The target was a DinB family protein.

Target sequence: MPRVLIDNIIRQLNEIQEGSLWFDQCFKDKIDGLSEDEAFTRPIPEVHSVAEHISHMLEWRKECILRYQGGKIELMNSPDDWKDNDQLRKFGWTNLKNDLYKSRTELIDLFEGRDDTYLETRFQNTEYNFHYLIEGILQHDLYHLGQIGVTIKLLNLS

Starting minibinder sequence: MSEAERRRRELRRRLFELSLAYIELDRSDVGDPEEYIRRYRALRRREFRIVREFRELFREGDEEDAANVLLDMSFVSGGGSPEAMDAFLERY

In silico complex, binder last:
Amino acid sequence: MPRVLIDNIIRQLNEIQEGSLWFDQCFKDKIDGLSEDEAFTRPIPEVHSVAEHISHMLEWRKECILRYQGGKIELMNSPDDWKDNDQLRKFGWTNLKNDLYKSRTELIDLFEGRDDTYLETRFQNTEYNFHYLIEGILQHDLYHLGQIGVTIKLLNLS
Amino acid sequence: MSEAERRRRELRRRLFELSLAYIELDRSDVGDPEEYIRRYRALRRREFRIVREFRELFREGDEEDAANVLLDMSFVSGGGSPEAMDAFLERY
């Protein structure tokens, strides 16, 4: 059975983290050089810090894994959706980055031993399938890649 | 398709366009901090209006529509509490 869609998803997950993107730098290129203080700085009060964005992405990747496993989803109404800088400083910037980078492998592991028909699996009582969910994560990663870039730019302009 | 579904699909399209707009701002060579902040705030206004519209669809729907809206909302950045979003939109 074909695995073309899954292989393309895996390629995109790898590229956005550590590859060459045609439109932007990957996550590692943007954030590996940030100091802890830079990562936790909101450049203006209404802008989330880089660390806050990374935590938000990480939590939604974990939510996607839970959804694939048949879990019930309540992250939208949880303080875990957007943890604040004080909470995240206690966890540490190195730990947060490493958890994000590890979550790519955990997402890829969802597809071990699967072919493209697995992506047709319907998610609970919704119109959406597993393909929609993982494509949503890729789109969400792209969204926050841009926001992180803007946040870093604002740090440098101040 | 239902009106709610049509509205959801339109909001998702606007969200995707917004993601590209953030990338364009990131790649831009705007060096003036006040201009850069102004452009950023314009994108955040667009984002918060999309989130607000998704929340309205969630309140208006039956159980199946609400589940679909909630799933779509999971990919919208929100930027914190509804109160924080409303304060931002009032100020900027």

All structures and binding outcomes here were predicted from modelled complexes, and none was measured.

The first variant carried Y36→F in binder helix 2, where the tyrosine lay against target V150, K153, L154 and L157. It was predicted to keep its affinity, and the starting design remained the incumbent. Phenylalanine touched the same residues, suggesting that the hydroxyl added little.

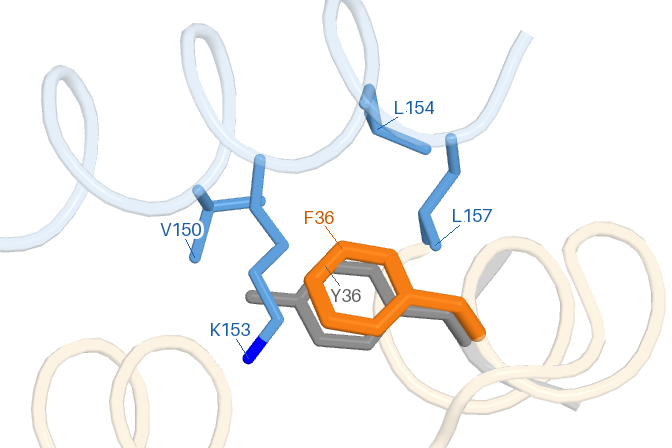
Y36→F beside target V150, K153, L154 and L157, with the old side chain gray, the new one orange and target residues blue. Only one of the repeated predictions is pictured each time, with dashes for its possible hydrogen bonds; the description keeps to bonds found in a majority of the models.

R41→V replaced a helix 2 arginine that formed a salt bridge with target E46. The models rendered this binder about as potent as the incumbent, which stayed. Valine made no lasting contact, but binder R91 now paired with target E46, perhaps compensating.

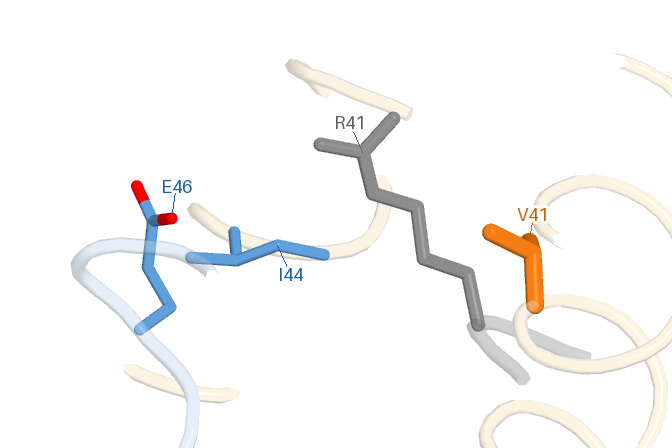
R41→V near target I44 and E46.

R8→H changed a helix 1 arginine that paired with target E127 and hydrogen-bonded to target Y128. Predicted binding was flat against the incumbent, and arginine was retained. Histidine only grazed target Y128 and Y132, while binder R12 gained a hydrogen bond to target Q139. The salt bridge thus seemed dispensable in this setting.

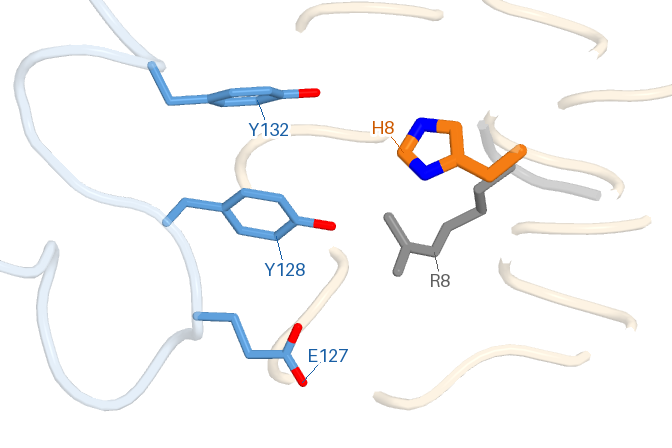
R8→H near target E127, Y128 and Y132.

The next variant combined E5→L/R8→K/D26→R/D72→E. In helix 1, binder E5 sat near target E127, R8 engaged target E127 and Y128, and D26 paired with target K30 beside D24 and G149. In helix 3, binder D72 hydrogen-bonded to target Y128 and Y132. The prediction was that binding weakened greatly, and the set was discarded. Binder R26 paired with target D24 instead, the other new residues made no stable contact, and the binder shifted on the target. Even changes that preserve charge alter reach and geometry, although no single substitution could be blamed.

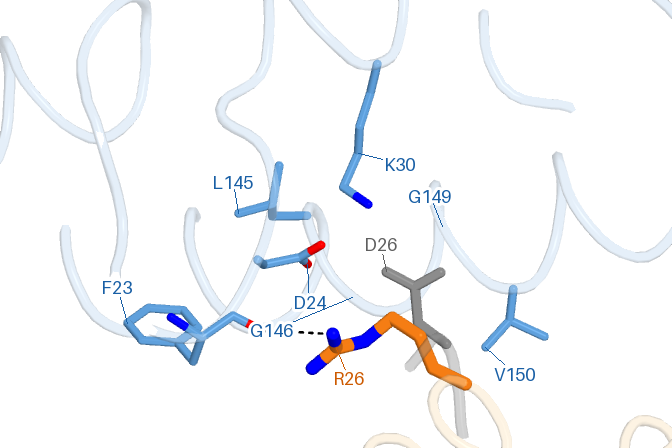
D26→R among target F23, D24, K30 and G149.

I23→K placed a charge in helix 1 where isoleucine rested on target F23 and L142. Computed binding went down, so isoleucine stayed. Lysine touched target F23 and G146 and formed a salt bridge with D24, but left L142. An ion pair competing with water probably could not repay the lost hydrophobic packing.

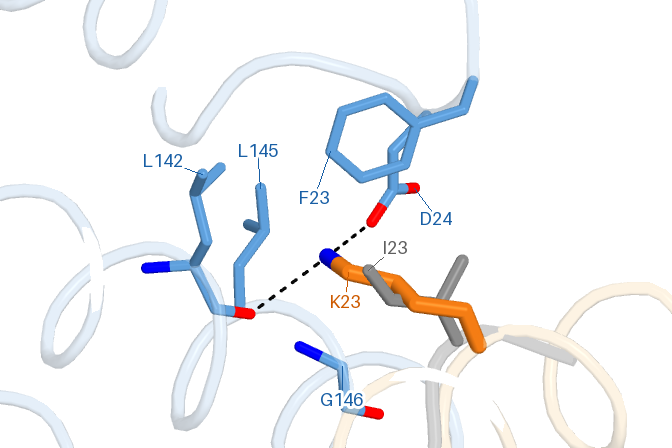
I23→K beside target F23, D24, L142 and G146.

L71→I altered a helix 3 leucine nestled against target F123, T126, Y128 and L133. The calculations indicated that this favored complex formation, and the variant became the incumbent. Isoleucine kept target F123, Y128 and L133 while exchanging T126 for Y132. Branching nearer the backbone may have suited this largely aromatic patch.

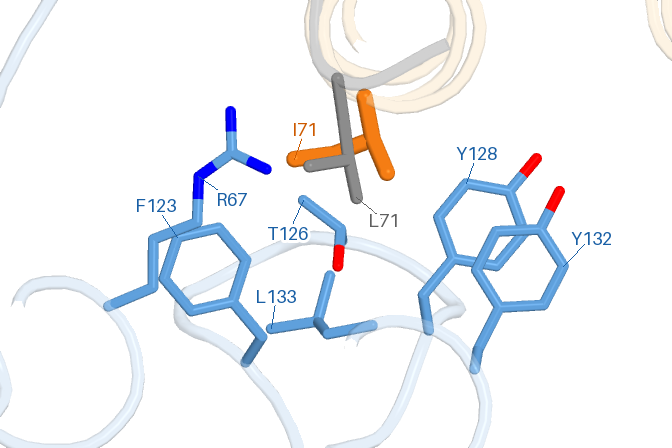
L71→I among target F123, T126, Y128, Y132 and L133.

N68→Q lengthened a helix 3 side chain that lay against target E127 and Y128 and hydrogen-bonded to the E127 backbone. The variant lost predicted affinity and was set aside. Glutamine found no steady partner, and binder D72 and F75 lost packing against target Y128 and Y132, respectively. The extra methylene probably carried the amide out of position.

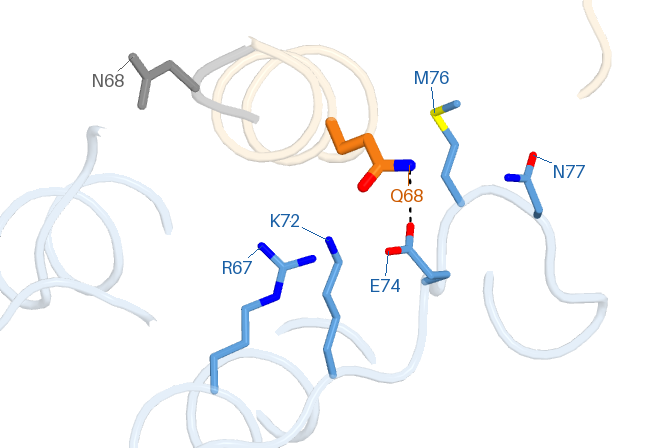
N68→Q, with the old binder laid onto the new pose, near target R67, K72, E74, M76 and N77.

F75→M exchanged a helix 3 ring, then touching target Y132 and G136, for a flexible chain. The modelled binder was less potent than the incumbent, and phenylalanine stayed. Methionine kept target G136 but reached Q139 and H140 in place of Y132. Its different placement may have been unfavorable, though the contacts gave no firm explanation.

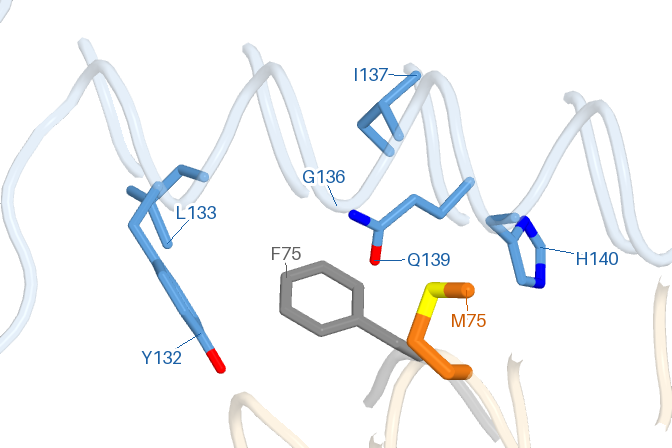
F75→M near target Y132, G136, Q139 and H140.

L70→E introduced an acid in helix 3 where leucine only brushed target M76. Predicted binding was up, and this variant became the incumbent, carrying I71 as well. Glutamate formed a salt bridge with target K72 despite the nearby negative charge of target E74. Trading an underused hydrophobic group for a polar one plausibly helped, although the bridge did not persist in later models.

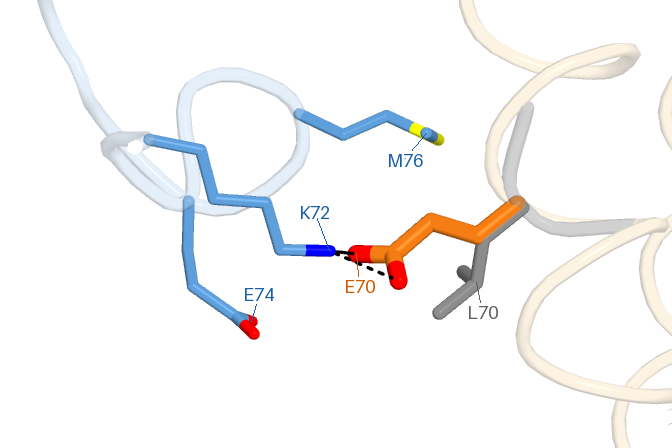
L70→E beside target K72, E74 and M76.

F16→H changed a helix 1 residue with no regular contact with the target. The prediction left binding essentially unchanged, and the incumbent stood. Histidine also stayed clear of the target, consistent with a position that contributed little to recognition.

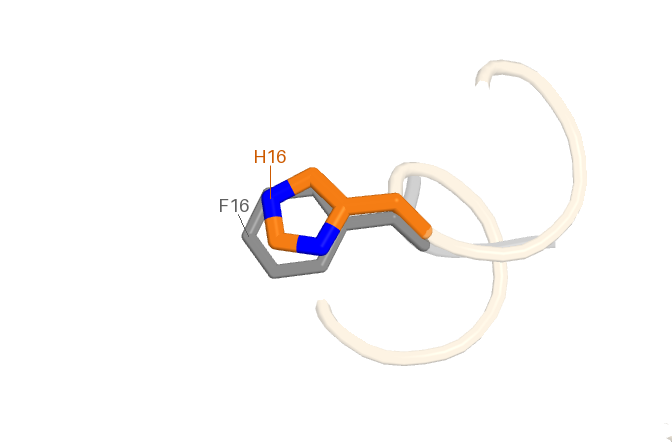
F16→H, with no target residue close enough to draw.

F16→H/R46→E/E63→P/M85→Q altered one position in each binder helix, none in sustained contact with the target. Computed binding went up, and all four substitutions passed into the new incumbent. The new residues likewise made no steady contacts, and binder F75 lost its packing on target Y132, so the interface did not explain the gain. Effects on the binder's fold or overall charge were possible, but no one substitution could be credited.

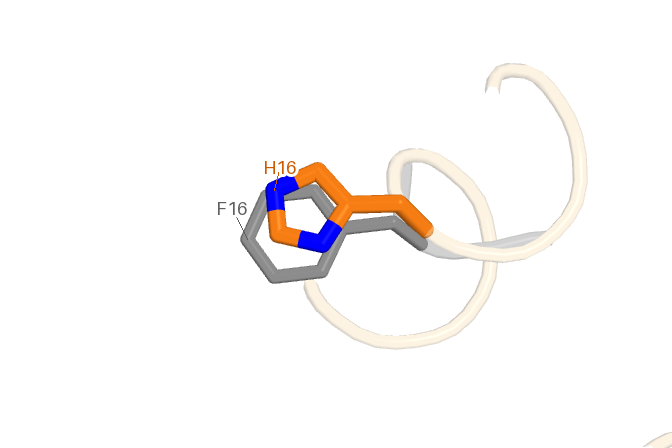
F16→H in the combined variant, with no target residue near enough to show.

D72→S shortened the helix 3 aspartate that hydrogen-bonded to target Y128 and Y132. The calculations indicated that this disfavored complex formation, and aspartate was kept. Serine scarcely reached either tyrosine. A carboxylate can accept hydrogen bonds from both phenolic hydroxyls, an arrangement that serine apparently could not reproduce.

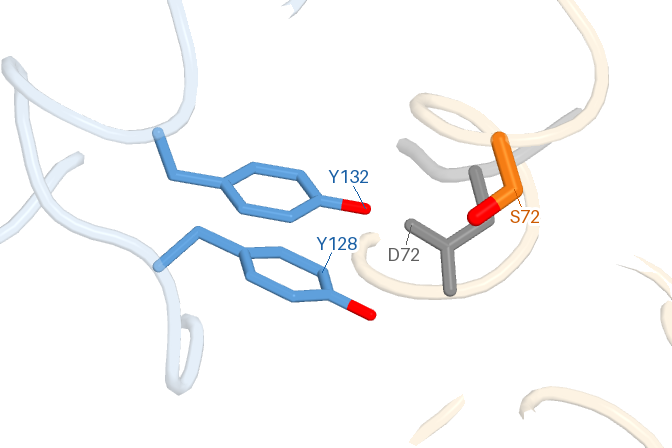
D72→S beside target Y128 and Y132.

Another variant joined G31→A/N68→D/F88→L/Y92→M. Binder loop residues G31 and Y92 skimmed target L157 and E46, respectively. Binder N68 lay along target T126, E127 and Y128, and F88 in helix 4 leaned on target E46. The variant was predicted to lose affinity and was not adopted. Binder D68 preserved the asparagine's contacts and A31 still skimmed the target, but L88 and M92 made no steady contact, and binder R8 lost its salt bridge. Either a new negative charge beside target E127 or the lost packing might have been responsible.

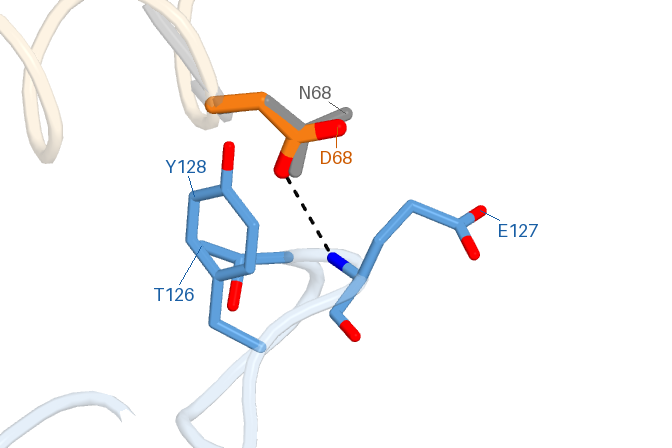
N68→D beside target T126, E127 and Y128.

F75→E put an acid in place of the helix 3 ring, which by now rested only on target G136. The models made this binder roughly as potent as the incumbent, which was retained. Glutamate also touched target G136, although binder S74 lost its hydrogen bond to target R67. An aromatic ring therefore seemed unnecessary here, and the earlier methionine result, obtained in a different background, could not simply be ascribed to losing one.

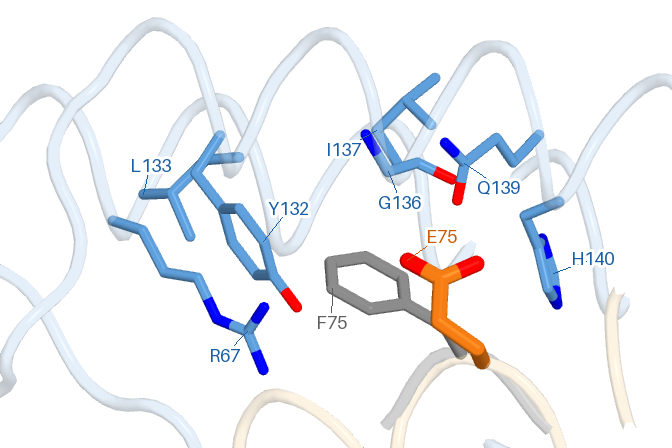
F75→E near target R67, Y132, G136 and H140.

E46→R/E70→L/I71→L/F75→E combined that acid with three starting residues. Beforehand, binder E46 had no target partner, E70 lay near target E74, I71 fitted against target F123, Y128 and Y132, and F75 touched target G136. Predicted binding was sharply down, and the incumbent stayed. Binder R46 remained unengaged, L70 met target M76, L71 moved to target W60 and R67, and E75 moved to target H140. Binder L15 and L18 also lost hold of target Y143. The departure from the aromatic patch agreed with a preference for isoleucine at binder position 71, without isolating it as the cause.

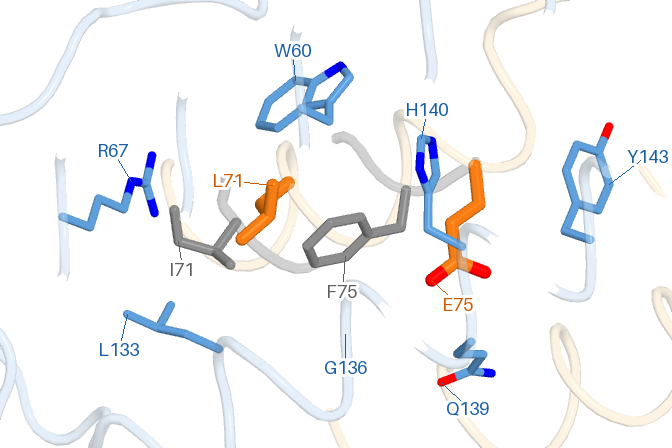
F75→E and I71→L, with the old binder laid onto the new pose, near target W60, R67, G136 and H140.

L18→A/S19→N/L25→F/E47→K changed helices 1 and 2. Binder L18 and S19 lay against target Y143, L25 touched target V150, and E47 hydrogen-bonded to target Y143 and Q147. Binding was expected from the models to weaken greatly, and the set was dropped. Binder N19 and F25 kept their partners, but A18 lost target Y143, and K47 bonded to Y143 alone. Binder Y22 also lost its hydrogen bond to target Q147. Erosion of both packing and polar bonds around these target residues was a likely cause, though each substitution's share was unknown.

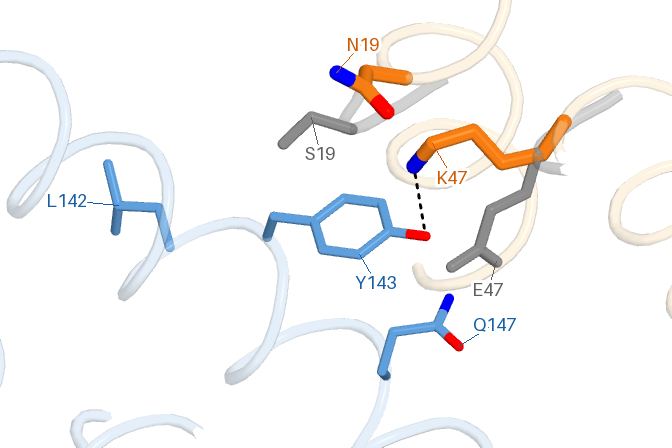
E47→K and S19→N near target L142, Y143 and Q147.

Y36→I removed the helix 2 ring that spanned target V150, K153, L154 and L157. Computed binding stayed about level, and tyrosine was retained. Isoleucine reached only target K153 and L154, while binder I37 gained contact with L154. A smaller hydrophobic residue apparently sufficed, perhaps with its neighbor's help.

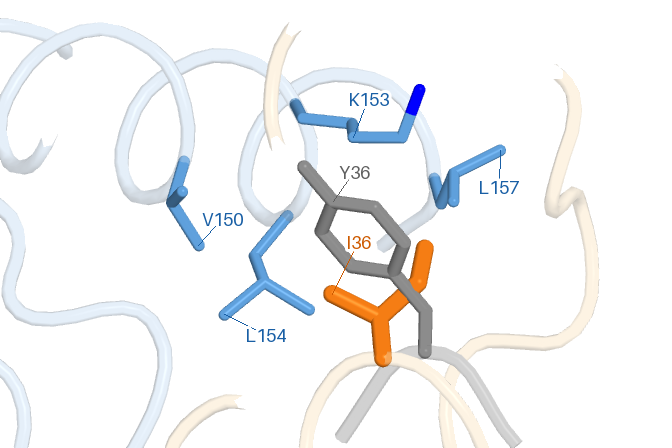
Y36→I beside target V150, K153, L154 and L157.

The best design overall carried F16→H/R46→E/E63→P/L70→E/L71→I/M85→Q. It was predicted to bind far better than the starting design, with a confidently modelled interface.

Final sequence: MSEAERRRRELRRRLHELSLAYIELDRSDVGDPEEYIRRYRALRREEFRIVREFRELFREGDPEDAANVEIDMSFVSGGGSPEAQDAFLERY

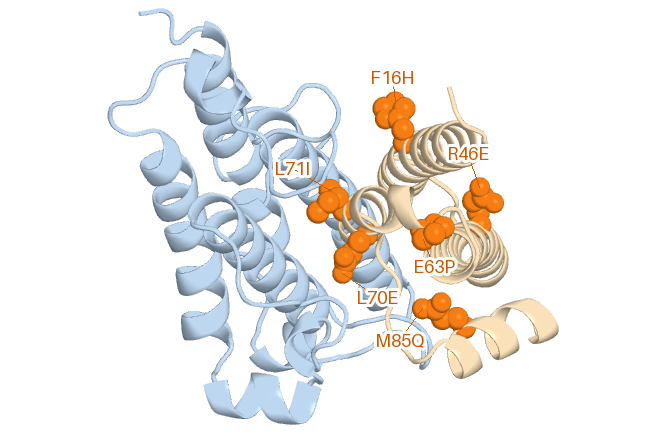
The whole final complex, with the target pale blue, the binder pale orange and side chains that differ from the start as orange spheres.

The predictions favored a binder that held two regions of this target. Around target F123, Y128 and Y132, binder helix 3 did best with isoleucine at 71 for packing, aspartate at 72 for the tyrosine hydroxyls, and a short asparagine at 68 for the target E127 backbone. Glutamate was preferred to leucine at nearby binder position 70. Along the target helix bearing Y143, Q147 and V150, the favored designs kept hydrophobic L18 and L25, small S19, and hydrogen-bonding Y22 and E47 on the binder, although none was tested alone. Beside them, binder position 23 was better served by a hydrophobic side chain against target F23.

Binder positions 8, 16, 36 and 41 tolerated the single substitutions tried, and position 75 accepted glutamate, while H16, E46, P63 and Q85 helped as a group from outside the interface. The models argued against lysine at binder position 23, glutamine at 68, serine at 72 and methionine at 75, and most strongly against combined changes that disturbed several contacts in either region at once.